The surface that the nanobody covers on its target, an HTH dtxR-type domain-containing protein from Lachnospiraceae, is largely helical and mixes exposed hydrophobic side chains with charged and polar ones. All structures and outcomes described here are computed predictions, and none has been tested by experiment.

Target sequence: MKPYESHESEENYLEAILMLSLDHRKVRAIDIANMLGFSKPSVSIALKRLKEEGKVEVDEKGALTLTEHGLSIAQTTYEKHTVLTDVLVALGVNAYSASQDACRIEHVLSPESFGKIKDFYVKWKEGAYKK

Starting nanobody sequence: EVQLVESGGGVVQPGGSLRLSCAASGFDLRLYRVYWYRQAAGIERELIAAIFLNGDLYYVDSVKGRFTISRDNSENTMYLQMNSLRAEDTGLYYCARDKPPDIDNLEYYFGYLSWGQGTLVTVSS

Modelled complex:
């Protein structure tokens, strides 16, 4: 199977590293493979490429960290993921489906479209905490 | 251990200023969306300001131009500078962050927040 466009795949990997880092775990290739449902060889190839591009570092024990460049991309992707998920849940989509659909959508939105969705999200969030 | 500790609340006259602090420990503030909420007596907590992951700032209309949210990553601390305070700004002020997903149990907590304990701001003549 031919890999998809490199930016979309890259964003998924970088986001996964960020998400796994949020609970202070040391992140390894196997954690990413399990989270994303990809084979270990596919993950290994992608991480090598991300390292070569200066987005990820790997220490001598195999632990992954995001560089400043990789972190910037991961934060943007994760922002889209969480905002879109919250909006879909607010519309009545169950949380698991909302997260999966958000993951598919987050890579294709223009900055303008996401900006409008984020504006809506914030106003909805204001209303959600009233009462 | 994850903690958010607010400080800097107090009693101030209308037109006055206060600076609130939210000291975070056990996690890196840079990796989370972070928020200030306030709660007046008899009202649910309301979002008043936020810092998004990309650094974008949000303010509710009632505080725009008067309040400034910021963070100092080297001190792992978020701030709320409150100027031109009004009686209606009285309340408990909470800092919060997004609750991370529980990836091991496939539980997603989108929309849920982890809260500090609050600091009281009273604006009265």
């Amino acid at each position: 199977m031919k890999p998809y466009e490199s930016h979309e795949s890259e964003e998924n990997y970088l986001e996964a590293i960020l998400m796994l880092s949020l609970d202070h775990r040391k992140v390894r290739a196997i954690d990413i493979a399990n989270m994303l449902g990809f084979s270990k060889p596919s993950v290994s190839i992608a991480l090598k490429r991300l390292k070569e591009e200066g987005k990820v570092e790997v220490d001598e024990k195999g632990a992954l960290t995001l560089t400043e460049h990789g972190l910037s991309i991961a934060q943007t992707t994760y922002e889209k993921h969480t905002v879109l998920t919250d909006v879909l849940v607010a519309l009545g989509v169950n949380a698991y489906s909302a997260s999966q659909d958000a993951c598919r959508i987050e890579h294709v939105l223009s900055p303008e479209s996401f900006g409008k969705i984020k504006d809506f999200y914030v106003k909805w969030k204001e209303g959600a905490y009233k009462k | 251990e994850v903690q958010l500790v607010e400080s800097g609340g107090g009693v101030v006259q209308p037109g006055g200023s206060l600076r609130l602090s939210c000291a975070a420990s056990g996690f890196d503030l840079r990796l989370y969306r972070v928020y200030w909420y306030r709660q007046a007596a008899g009202i649910e907590r309301e979002l008043i300001a936020a810092i998004f992951l990309n650094g974008d700032l949000y303010y509710v209309d009632s505080v725009k131009g008067r309040f400034t949210i910021s963070r100092d990553n080297s001190e792992n601390t978020m701030y709320l500078q409150m100027n031109s305070l009004r009686a209606e700004d009285t309340g408990l002020y909470y800092c919060a962050r997004d609750k991370p997903p529980d990836i091991d149990n496939l539980e997603y907590y989108f929309g849920y927040l982890s809260w500090g304990q609050g600091t009281l701001v009273t604006v009265s003549s």

Residues are numbered sequentially along each chain. Each variant is built on and compared with the baseline, the best design so far.

## R30Y/L53Q

The binder bearing R30Y/L53Q is predicted to engage the target far less tightly than the baseline does. In CDR1, R30 forms a salt bridge with target E68 and a backbone hydrogen bond to Q75, while L53 in CDR2 rests against target Q75, Y78 and E79. The variant has no reliable binding geometry. Losing the charge, the nonpolar packing or both could be responsible.

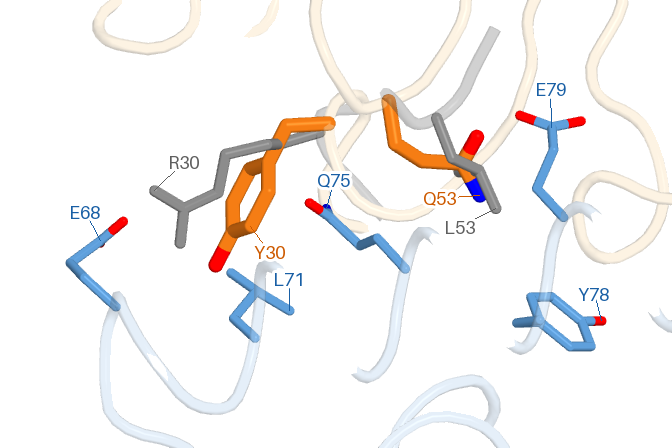
R30Y/L53Q is overlaid on the baseline pose near target E68, Q75, Y78 and E79, with old side chains gray, new ones orange and target residues blue. Dashes in these pictures mark polar contacts in a single prediction; the discussion ignores those that don't recur across predictions.

## L53F/F110L

L53F/F110L is expected to render the binder much less potent at binding the target. Phenylalanine adds bulk where L53 fits against the target helix, and leucine shrinks the CDR3 side chain that meets target T82 and T85. Both positions stay hydrophobic, yet no dependable pose emerges, suggesting that shape matters at one or both.

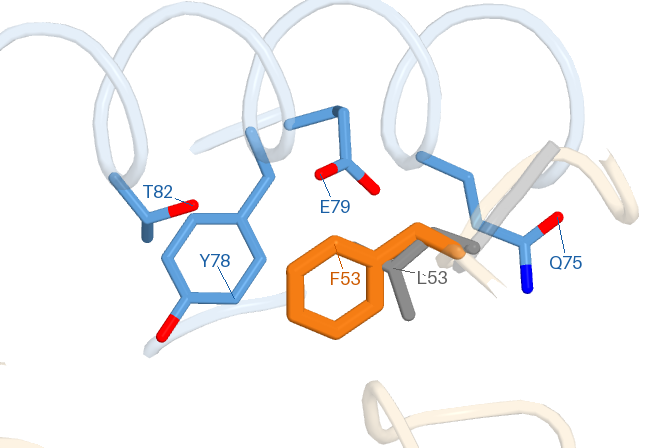
L53F is shown with target Q75, Y78, E79 and T82.

## D104Y

Following D104Y, predicted binding is reduced. D104 in CDR3 lies near the like-charged target D23 but also pairs with target R25. Tyrosine removes repulsion and attraction together. The salt bridge may be worth more, although the variant cannot be placed with confidence.

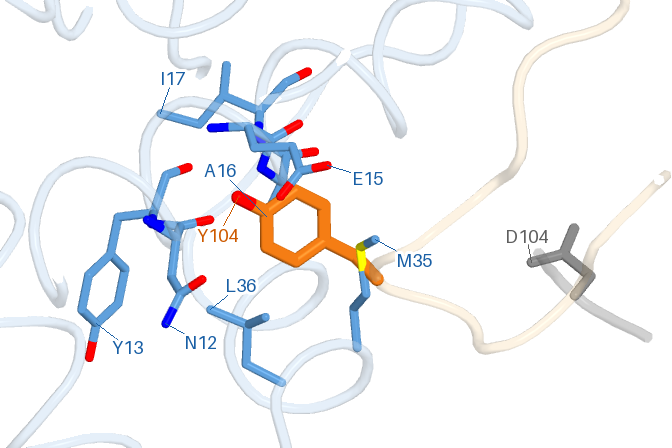
D104Y is overlaid on the baseline pose near target Y13, E15, A16 and M35.

## F27H/N54R

The computed outcome of F27H/N54R is a large loss of engagement. F27 in CDR1 only grazes target H24, as N54 in CDR2 does target E79 and K118, so existing contacts explain little. Arginine might repel K118, or histidine might unsettle CDR1, but the variant's pose is too uncertain to say.

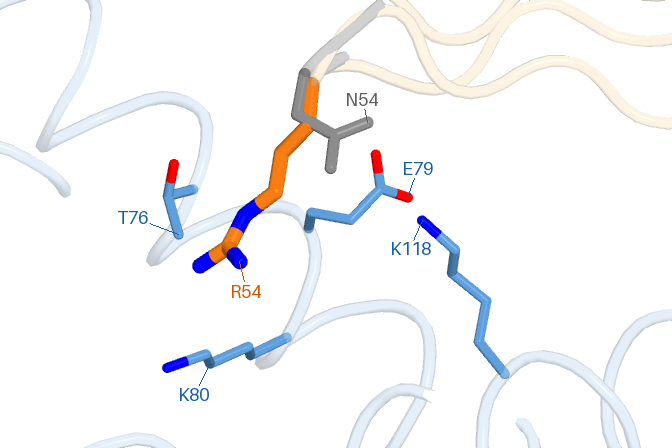
N54R is overlaid on the baseline pose near target T76, E79, K80 and K118.

## D28T

The binder bearing D28T is predicted to engage the target more tightly and becomes the baseline. Neither residue at this CDR1 position makes lasting contact with the target. Elsewhere, binder P101 gains packing against target L22, and binder G111 loses its backbone hydrogen bond to target D86. The benefit appears indirect, perhaps arising from loop conformation or the removal of a charge.

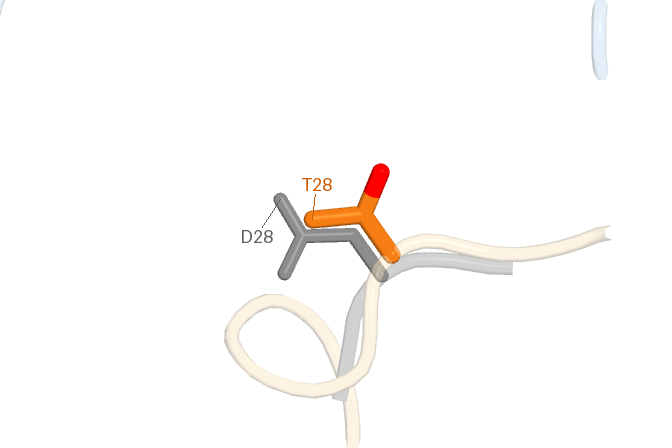
D28T is shown with no target residue close enough to draw.

## D104T/F110L

D104T/F110L is expected to make binding far weaker. These CDR3 changes remove the salt bridge to target R25 and the aromatic ring against target T82 and T85, leaving no well-defined complex. Both variants containing F110L fare badly, which hints that the ring matters, but neither isolates it.

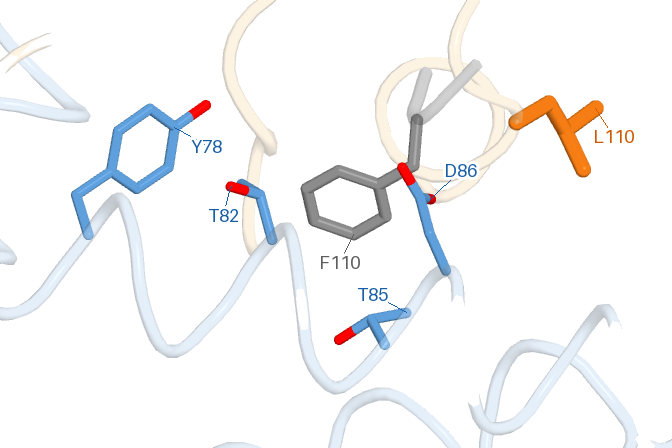
F110L is overlaid on the baseline pose near target Y78, T82, T85 and D86.

## Y112P/L113D

Following Y112P/L113D, predicted binding is greatly enhanced, and both changes join D28T in the baseline. Neither CDR3 position holds a steady target contact immediately before or after the change. The hydrogen bond to target E126 passes from binder Y58 to framework Y37, which hardly explains so large a gain. Proline may restrict the loop to a favorable shape, and aspartate may suit an exposed site, but their contributions cannot be separated.

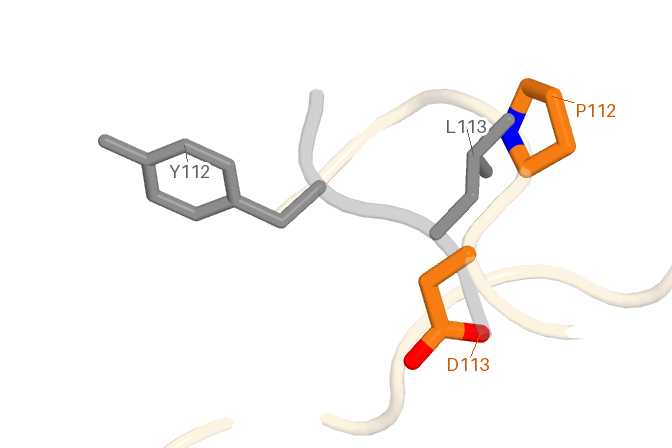
Y112P/L113D is shown with no target residue close enough to draw.

## Y32A

The modelled outcome of Y32A is a loss of engagement. The CDR1 tyrosine lies against target L22, whereas alanine makes no persistent contact. Binder R33 gains a salt bridge with target E79, but this apparently does not compensate for uncovering the hydrophobic leucine.

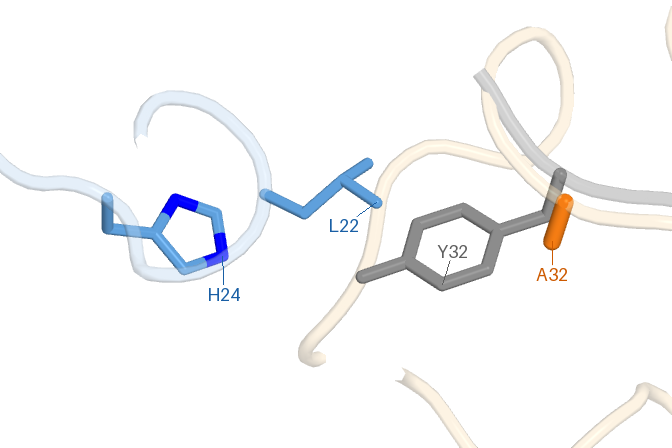
Y32A is shown with target L22 and H24.

## R33Y/P101R

The binder bearing R33Y/P101R is predicted to hold the target far less tightly. R33 in CDR1 hydrogen-bonds to target T82, and P101 in CDR3 nestles against target M19, L22 and Y78. No credible pose is found for the variant. A long, charged arginine seems ill suited to that hydrophobic patch, though the loss of R33 could also account for the result.

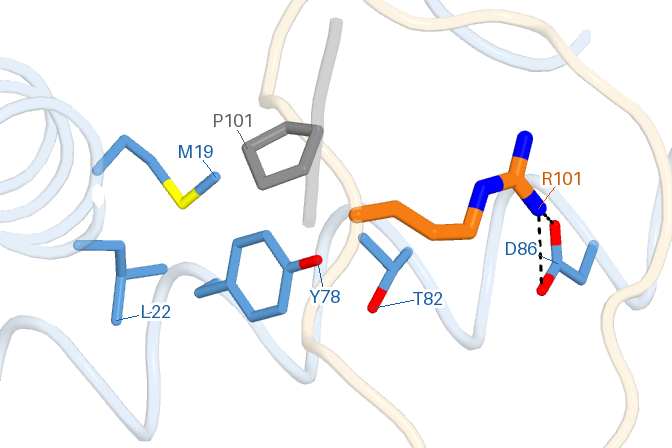
P101R is shown with target M19, L22, Y78, T82 and D86.

## R33N/F52N

R33N/F52N is expected to leave the nanobody a much weaker binder. In the baseline, R33 reaches target T82, while F52 in CDR2 spans target E79, K118 and V122. Asparagine has neither the reach of arginine nor the broad nonpolar face of phenylalanine. Either deficit might explain why the variant lacks a convincing pose.

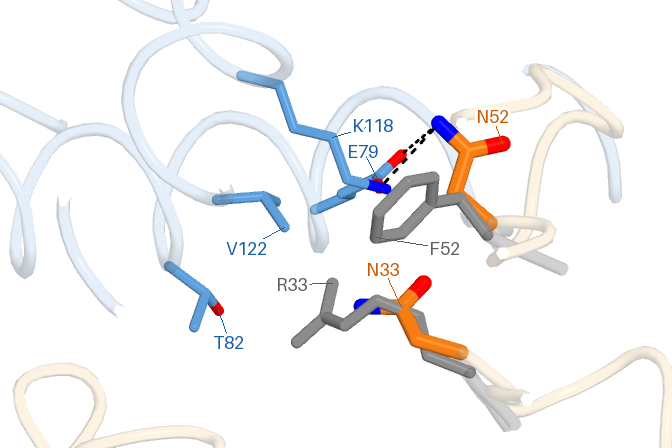
R33N/F52N is shown with target E79, T82, K118 and V122.

## G26S/R33L

Following G26S/R33L, computed binding is sharply reduced. G26 in CDR1 only brushes target H24, and leucine cannot supply the side-chain hydrogen bond from R33 to target T82. The variant's placement is unresolved. Every replacement of R33 accompanies a large loss, which implicates the arginine, but each comes with a second change. Here serine might also disturb a backbone conformation that needs glycine.

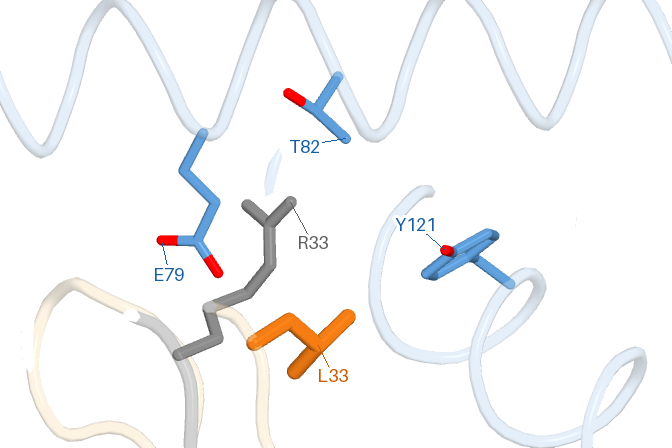
R33L is shown with target E79, T82 and Y121.

## Y108R

For Y108R, the predicted outcome is a loss of engagement. The CDR3 tyrosine sits against target M19, H81 and T82, whereas arginine merely skims T82, T85 and D86. Binder R33 gains a salt bridge with target E79 and binder N54 a hydrogen bond to target K118, while binder Y37 loses its bond to target E126. The new polar contacts seem unable to replace the aromatic packing.

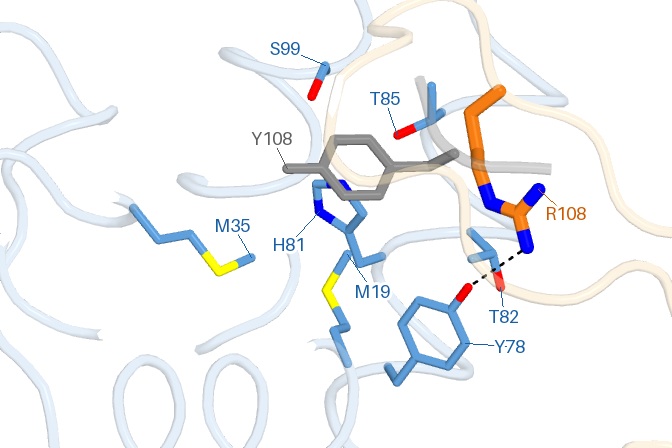
Y108R is shown with target M19, H81, T82 and T85.

## Y32A/E107L

The binder bearing Y32A/E107L is modelled as engaging the target less tightly than the baseline does. Alanine again gives up the contact with target L22. In CDR3, L107 meets target A95 where glutamate had no steady partner, L106 gains packing on target Y96, and I103 loses contact with target D23. The added hydrophobic contacts appear insufficient to offset these losses.

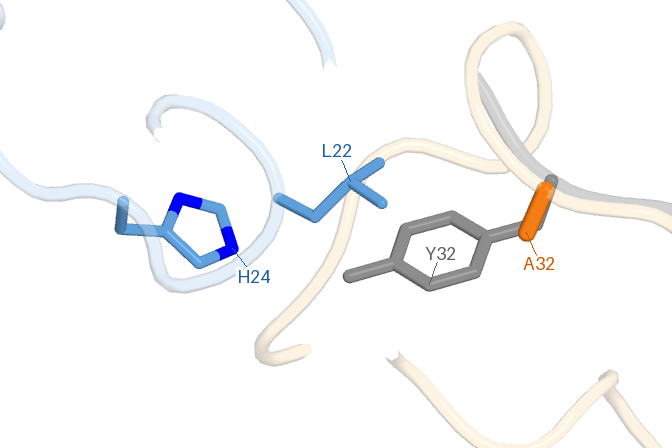
Y32A is shown beside target L22 and H24.

## Y32F/F110Y

Y32F/F110Y is expected to leave binding about equally strong, and the baseline is retained. F32 still covers target L22, suggesting that the ring matters more than the hydroxyl. In this baseline F110 contacts target T82, V83, D86, Y121 and V122, with a backbone hydrogen bond to K125; Y110 packs against V83, D86, Y121 and K125. Binder N54 gains a backbone hydrogen bond to target E79, and binder I103 loses contact with target D23. Both aromatic exchanges seem tolerated, although opposing effects could cancel.

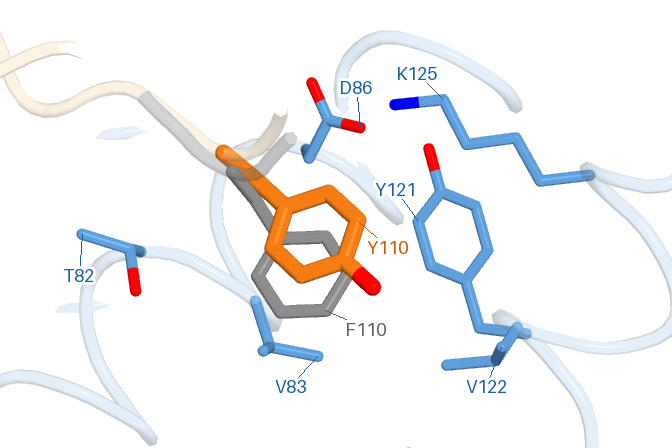
F110Y is shown with target T82, V83, D86, Y121, V122 and K125.

## F52G

Following F52G, predicted binding is greatly reduced. Glycine removes the CDR2 ring that bridges target E79, K118 and V122, and no trustworthy pose remains. This single change ties the loss to position 52, probably through missing packing and perhaps also through added backbone flexibility.

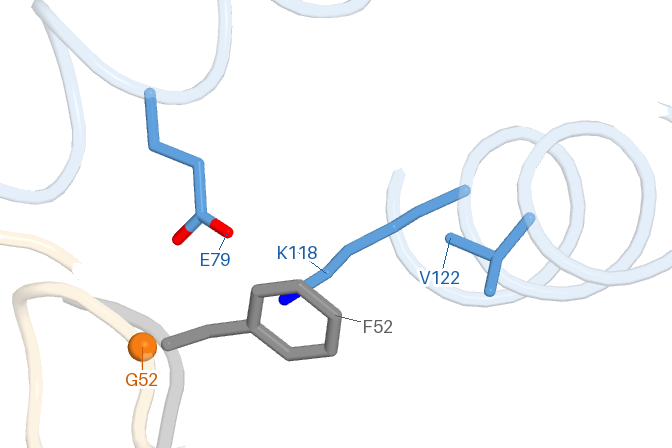
F52G is shown with target E79, K118 and V122.

## What the predictions favor

The best design carries D28T/Y112P/L113D and is predicted to bind far more strongly than the starting nanobody.

Its sequence is: EVQLVESGGGVVQPGGSLRLSCAASGFTLRLYRVYWYRQAAGIERELIAAIFLNGDLYYVDSVKGRFTISRDNSENTMYLQMNSLRAEDTGLYYCARDKPPDIDNLEYYFGPDSWGQGTLVTVSS

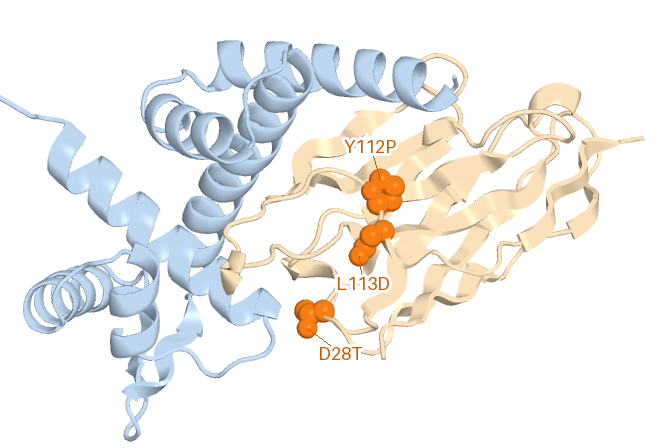
The whole final complex is shown with the target pale blue, the binder pale orange and the side chains changed by D28T/Y112P/L113D as orange spheres.

The predictions favor a binder that lays aromatic and other nonpolar side chains across the target's helices. Single changes support F52 against target E79, K118 and V122, Y108 against target M19, H81 and T82, and a ring at position 32 against target L22. Paired changes suggest, less firmly, keeping leucine at binder position 53, proline at 101 and an aromatic residue at 110. Around this packing, the favored polar residues are R30 facing target E68 and R33 facing target T82, both inferred from paired changes, along with aspartate at 104, although its early salt bridge is absent from the final interface.

The modelled gains come from CDR positions without steady target contacts, which makes such sites worth varying. The changes to avoid are those that strip an interface ring, put a charged or polar group in place of nonpolar packing, or remove the interface arginines.